The target was a DUF7683 domain-containing protein, possibly a single domain of it.

Target sequence: MKHVMMGVPQGEDFASFEKEIPVSVADLKPIMGWVKDDDCVYDYRLTAEQISAIEQLCSLELPKNFELFLTCNA

Starting nanobody, numbered sequentially along the chain: QVQLQESGGGVVGPGGSLRLACAFSGRTSSINVKAWFRQTPGEERDFVAAITRFSGSTSYGDFVEGRFTITRDNAKNTVNLQMNFLKPEDTADYYCAAMRRYSPTTFDIYWGQGTQVTVSS

Modelled complex:
Amino acid sequence: MKHVMMGVPQGEDFASFEKEIPVSVADLKPIMGWVKDDDCVYDYRLTAEQISAIEQLCSLELPKNFELFLTCNA
Amino acid sequence: QVQLQESGGGVVGPGGSLRLACAFSGRTSSINVKAWFRQTPGEERDFVAAITRFSGSTSYGDFVEGRFTITRDNAKNTVNLQMNFLKPEDTADYYCAAMRRYSPTTFDIYWGQGTQVTVSS
Repeated sequence: MKHVMMGVPQGEDFASFEKEIPVSVADLKPIMGWVKDDDCVYDYRLTAEQISAIEQLCSLELPKNFELFLTCNA
Repeated sequence: QVQLQESGGGVVGPGGSLRLACAFSGRTSSINVKAWFRQTPGEERDFVAAITRFSGSTSYGDFVEGRFTITRDNAKNTVNLQMNFLKPEDTADYYCAAMRRYSPTTFDIYWGQGTQVTVSS
């Protein structure tokens, strides 16, 4: 399971930022509110709180002028 | 604002097929799930199908039993529902929906006006 951050620039329709993030499902559960095993296979638009938590977890800076989504690839 | 335009509803005999379409326009950059629901008079809206924007993951209501297929075209900002082997119990108003989903339980949802599907013997 690969967790991928997708970014769509503000006011645009297509992603131009894509970054695999080195996290486990267990790490993401408290941030994303995942309970069921299948929750992790969907796309989620991230809130500012979720973004900040992921940045801290991964020691990353994510772009500010993007709408960010968390998705997965098998 | 997100605007939704449904098409493709109609009347068909049992065992027949219909293809519903929904066009999305307006402020769609934050929409990450597109879906179909259906409703019969006096009941809550039932989940029919959904497809995610990036992973392309699909889900279906139990009653679908492999008969319907949701597909998307992100470039045209459309979603389709192919309905095969239709039964009288599939008779309902079908609504497309656009969702901004943040977690399994938190989301914003925008509804179309509905298109009637009638399966009559």

Every structure and outcome below came from computational prediction, and none was confirmed by experiment.

## Variant 1: R53N

R53N, in CDR2, was predicted to be very harmful. In the starting design, which served as the first baseline, Arg53 hydrogen-bonded to the backbone of target Asp13, while its own backbone bonded to target Asp43. With asparagine there, the complex could not be modelled reliably. The shorter side chain probably fell short of Asp13, and it also removed a positive charge from an acidic neighbourhood.

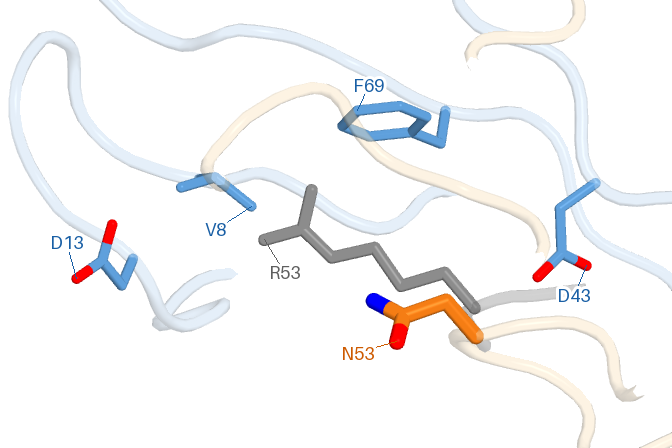
R53N beside target Val8, Asp13, Asp43 and Phe69, with the old side chain in gray, the new one in orange and target residues in blue. Throughout, dashed lines are the polar contacts of just the one model drawn; the text counts only contacts that most of the models share.

## Variant 2: P104V

The CDR3 substitution P104V was far inferior to the baseline by the score. Pro104 had rested against Gly33, Trp34, Asp39 and Tyr44 of the target, whereas the valine variant had no dependable placement. Valine is similar in size and also nonpolar, so the loss may have reflected the ring itself, which restrains the backbone and fits well against aromatic side chains.

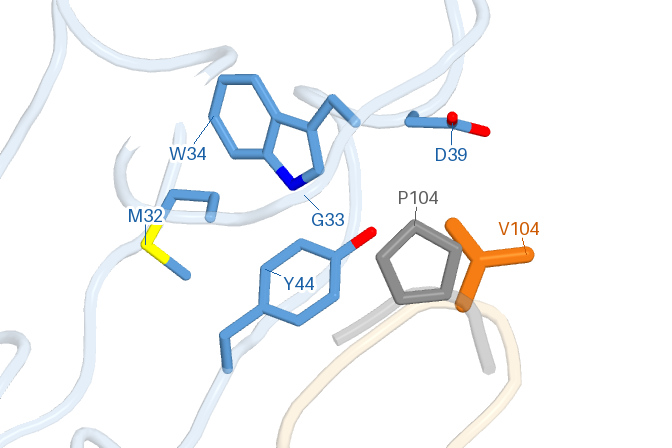
P104V with target Met32, Gly33, Trp34, Asp39 and Tyr44.

## Variant 3: S55Y

S55Y, in CDR2, was predicted to strengthen binding and became the baseline. Ser55 had hydrogen-bonded to target Asp43 through both side chain and backbone. Tyrosine instead lay across Val4, Met6, Thr71, Cys72 and Asn73 on the target's strands and formed a hydrogen bond with target Glu18.

The serine's bonds disappeared, as did one from binder Ser57 to the backbone of target Val41. Covering a partly nonpolar surface with a ring, while gaining a polar partner at its edge, apparently outweighed those losses.

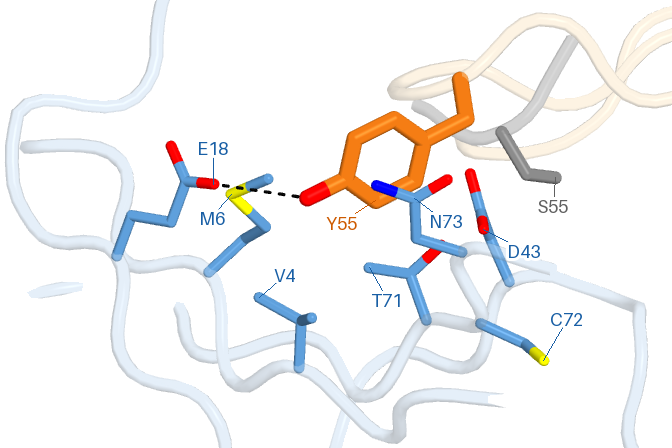
S55Y with target Val4, Met6, Glu18, Asp43, Thr71, Cys72 and Asn73.

## Variant 4: R101N

A large weakening of binding was predicted for R101N in CDR3. Arg101 had leaned on target Tyr44 and made a backbone-to-backbone hydrogen bond with target Arg45. No trustworthy arrangement emerged for the variant. Asparagine could in principle have kept the backbone bond, but its short, polar side chain was probably a poor replacement for the hydrocarbon stem of arginine against an aromatic ring.

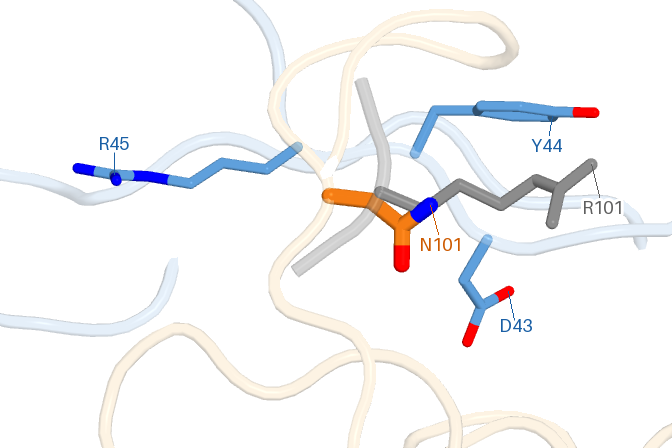
R101N near target Asp43, Tyr44 and Arg45.

## Variant 5: Y55E

By the score, Y55E was greatly inferior to the baseline. It removed the CDR2 tyrosine that covered the target's strands and bonded to target Glu18, and the position of the nanobody became uncertain. Loss of the ring was unlikely to be the whole explanation, since serine had supported an interface here. Glutamate also brought negative charge toward the target's Glu18 and Asp43, where repulsion was plausible.

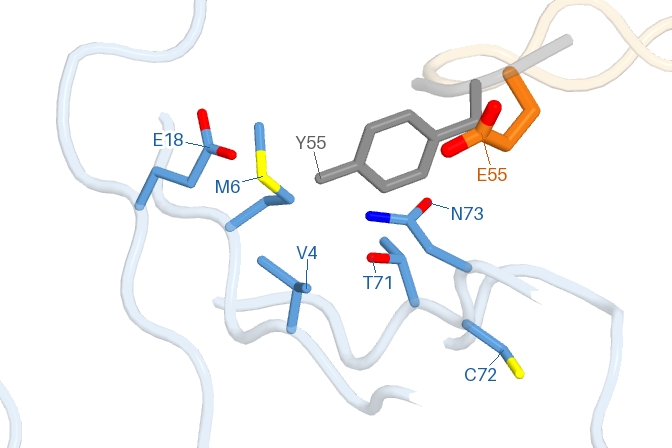
Y55E among target Val4, Met6, Glu18, Thr71, Cys72 and Asn73.

## Variant 6: R101I

R101I was predicted to be highly harmful. Like arginine, isoleucine touched target Tyr44 and kept the backbone bond to target Arg45, so its own contacts did not explain the result. The losses lay in other loops: binder Asn32 no longer met target Asp43, and binder Thr52 separated from target Tyr42 and Asp43. Isoleucine branches at the β-carbon, next to the backbone, and bulk there may have shifted how the nanobody sat.

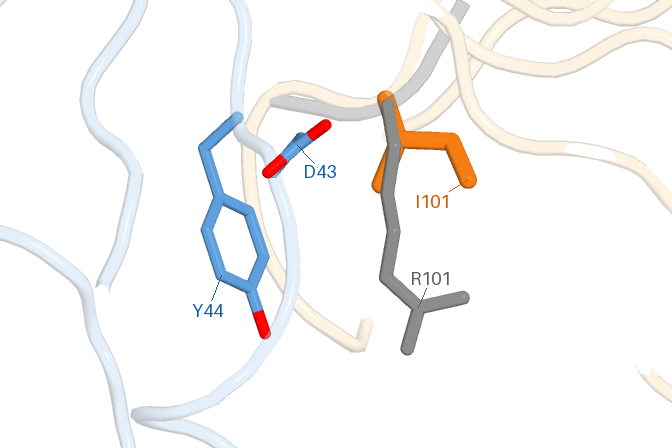
R101I beside target Asp43 and Tyr44.

## Variant 7: S29N

In CDR1, S29N was predicted to weaken binding severely. Ser29 had only grazed the target's Glu12, Asp13, Glu67 and Phe69. Asparagine met target Asn73 instead, and binder Phe54 lost contact with target Thr71. The change of neighbours suggested that the loop or the whole nanobody had moved, although the contacts left the size of the penalty unexplained.

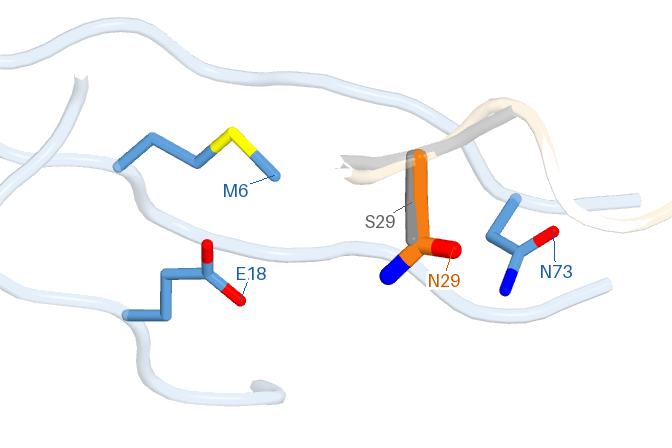
S29N with target Met6, Glu18 and Asn73.

## Variant 8: F54Y

F54Y added a single hydroxyl group to CDR2 and was predicted to be very harmful. Phe54 had nestled among target Met6, Val8, Phe69 and Thr71, with its backbone bonded to target Asp43. The tyrosine variant yielded no reliable complex. This largely hydrophobic site probably lacked either room or a partner for the hydroxyl, which is costly to bury without a hydrogen bond.

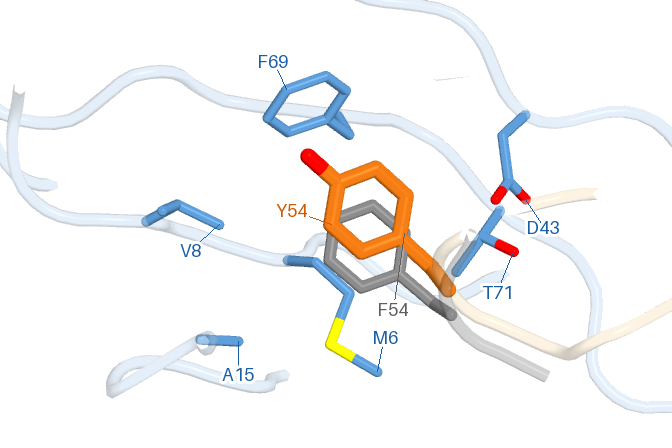
F54Y among target Met6, Val8, Ala15, Asp43, Phe69 and Thr71.

## Variant 9: R101L

R101L was superior by the score and was carried into the baseline alongside S55Y. Leucine preserved the contact with target Tyr44 and the backbone bond to target Arg45, and it also reached target Tyr42. A nonpolar side chain plausibly suited these two rings, and dropping the charge may have eased the approach to Arg45. Leucine has the same composition as isoleucine but branches one carbon farther out, so the contrast with R101I pointed to shape as well as hydrophobicity.

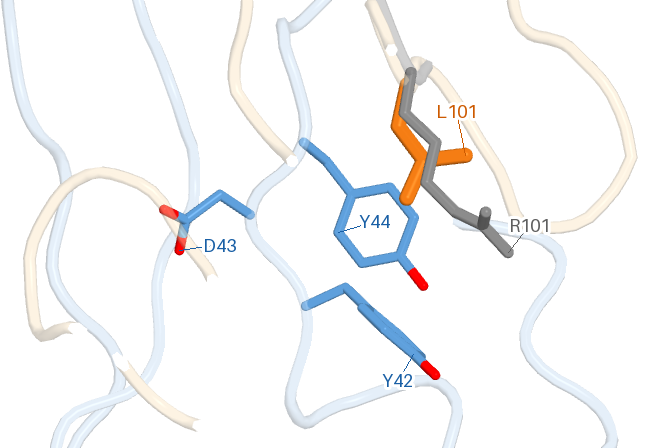
R101L beside target Tyr42, Asp43 and Tyr44.

## Variant 10: I31L + N32A + T52N

Together, I31L + N32A + T52N were predicted to be helpful, and all three entered the baseline. In CDR1, neither isoleucine nor leucine at position 31 touched the target consistently, while Ala32 kept the contact with target Phe69 but gave up that with target Asp43. In CDR2, Asn52 lay against target Tyr42 and Asp43 as threonine had, and added hydrogen bonds to the backbone of target Val41 and Asp43.

Elsewhere, binder Phe54 lost contact with target Thr71, and binder Ser59 lost a hydrogen bond to target Tyr42. The new bonds of the Asn52 amide offered a plausible reason for the gain, but no substitution could be credited individually.

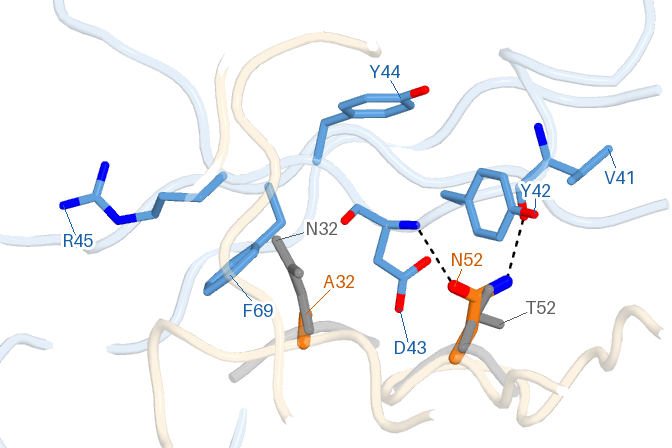
T52N and N32A with target Val41, Tyr42, Asp43, Tyr44, Arg45 and Phe69.

## Variant 11: L101V

Shortening the CDR3 leucine through L101V was predicted to weaken binding greatly. Leu101 had bridged target Tyr42 and Tyr44, whereas valine left the complex poorly defined. Valine has less reach and shares the β-branch of isoleucine, which supported the inference that bulk close to the backbone was unwelcome here.

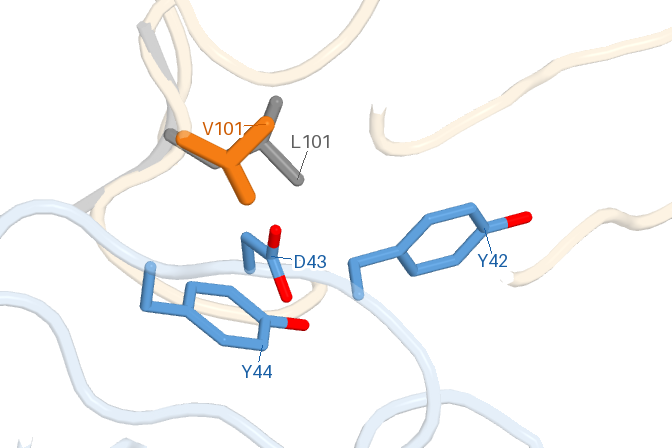
L101V near target Tyr42, Asp43 and Tyr44.

## Variant 12: N52H

N52H, in CDR2, fell far below the baseline by the score. Asn52 had fitted against target Tyr42 and Asp43 while bonding to the backbone of target Val41 and Asp43. With histidine, no convincing binding arrangement was found. Threonine had been accommodated without those bonds, so crowding by the larger, rigid ring seemed likelier than lost hydrogen bonding alone.

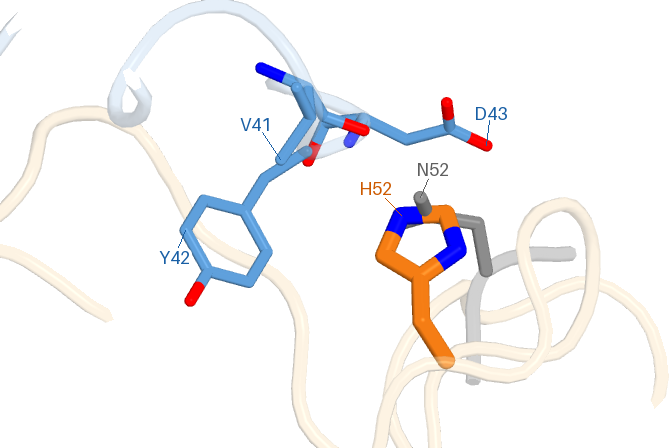
N52H beside target Val41, Tyr42 and Asp43.

## Variant 13: A32S + N52T + Y55S

The combination A32S + N52T + Y55S was predicted to be harmful. Ser32 retained the contact with target Phe69, met target Asp43 and bonded to its backbone. Thr52 stayed against target Tyr42 and Asp43 but lacked the hydrogen bonds of asparagine. Ser55 merely brushed the target, giving up the broad coverage of tyrosine and its bond to target Glu18.

Binder Phe54 regained target Thr71, and binder Ser59 bonded again to target Tyr42, while binder Val33 lost contact with that ring. The gains apparently failed to offset the two CDR2 reversions, although the separate effects were unresolved.

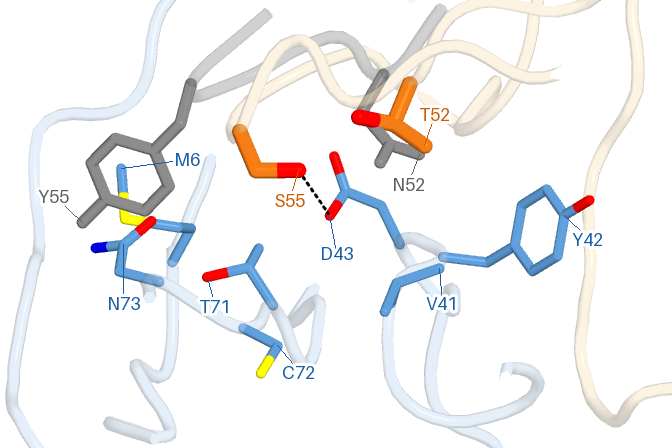
Y55S and N52T with target Met6, Val41, Tyr42, Asp43, Thr71, Cys72 and Asn73.

## Variant 14: Y102P

For Y102P in CDR3, the prediction was a sharp weakening of binding. Tyr102 had lain along target Arg45 and Thr47, with its backbone hydrogen-bonded to target Gln50. The proline variant could not be placed with confidence. Proline removed the aromatic surface, and because it restricts the backbone and lacks an amide hydrogen, it may also have disrupted the loop's hydrogen bonding.

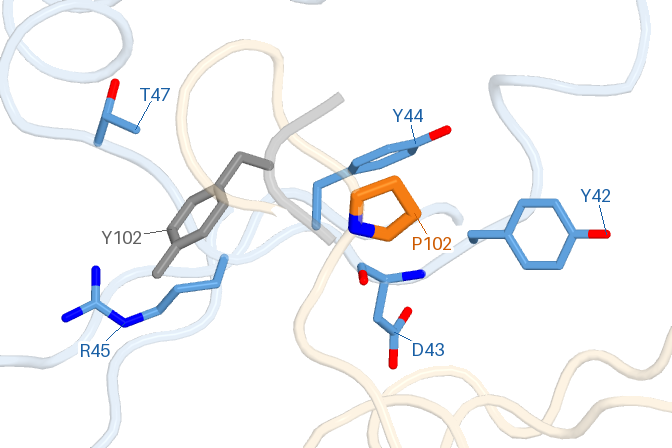
Y102P near target Tyr42, Asp43, Tyr44, Arg45 and Thr47.

## Variant 15: Y55S + R100F + L101A

Y55S + R100F + L101A was much inferior to the baseline by the score. Ser55 again made only glancing contact. In CDR3, Phe100 touched target Arg45 as arginine had and also reached target Phe69. Ala101 kept target Tyr44 and the backbone bond to target Arg45, but lost target Tyr42.

Binder Leu31 now met target Val8, Asp13 and Phe69, while binder Ala32 and Val33 parted from target Phe69 and Tyr42, respectively. Trimming two side chains that had each helped in the predictions probably contributed to the decline, and the effect of R100F alone remained unknown.

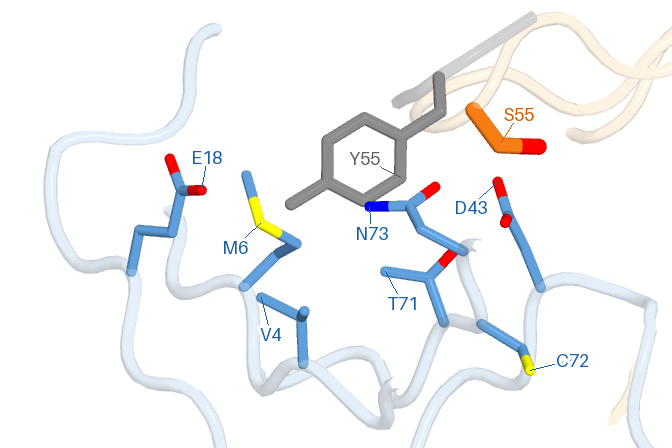
Y55S with target Val4, Met6, Glu18, Asp43, Thr71, Cys72 and Asn73.

## Variant 16: L101N

L101N was predicted to be strongly harmful. Leucine had covered target Tyr42 and Tyr44, and its replacement left no credible model of the complex, as with R101N. Asparagine branches at the same carbon as leucine but ends in a polar amide, suggesting that the site needed nonpolar surface as well as a suitable shape.

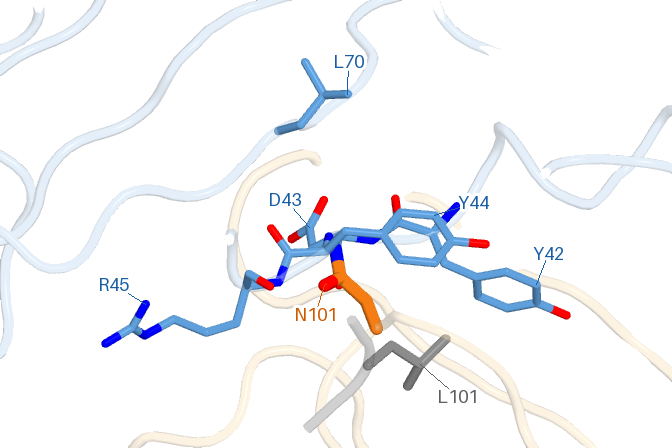
L101N with target Tyr42, Asp43, Tyr44, Arg45 and Leu70.

## The resulting design

The best design was variant 10, which carried I31L + N32A + T52N + S55Y + R101L. It was far superior to the starting nanobody by the score, and its interface was predicted with confidence.

Final sequence: QVQLQESGGGVVGPGGSLRLACAFSGRTSSLAVKAWFRQTPGEERDFVAAINRFYGSTSYGDFVEGRFTITRDNAKNTVNLQMNFLKPEDTADYYCAAMRLYSPTTFDIYWGQGTQVTVSS

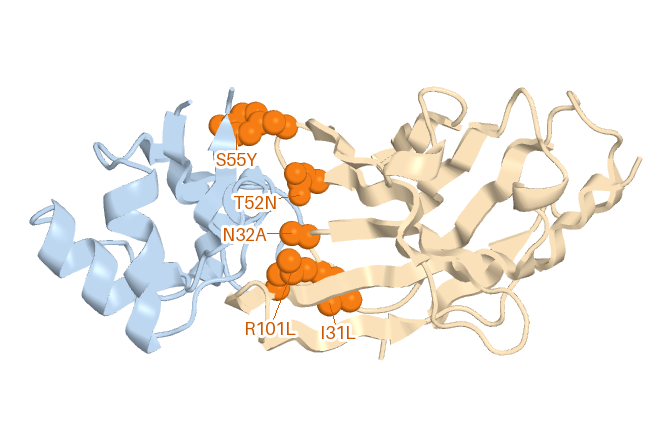
The whole final complex, with the target in pale blue, the binder in pale orange and side chains that differ from the start as orange spheres.

## What the predictions favored

The modelled interface centred on the target loop from Val41 to Arg45, held by hydrogen bonds and by contacts with its two tyrosines. In CDR2, the predictions favored a compact polar residue at position 52, with asparagine in the best design, and arginine at 53 to reach target Asp13. They also favored phenylalanine at 54 in the hydrophobic site around target Met6, Val8 and Phe69, and tyrosine at 55 to cover the strands and bond to target Glu18.

In CDR3, they favored leucine at 101 against target Tyr42 and Tyr44, tyrosine at 102 along target Arg45 and Thr47, and proline at 104 by target Trp34 and Tyr44. Binder Arg100 also lay against target Arg45. CDR1 gave support through small side chains: Ser29 bonded to target Glu67 in the final model, Ala32 touched target Phe69 and Val33 touched target Tyr42.

The predictions disfavored a bulky ring at binder position 52, a hydroxyl on the ring at 54, negative charge at 55, and β-branched or short polar residues at 101. Asparagine at 29 or 53, proline at 102 and valine at 104 were likewise changes to avoid.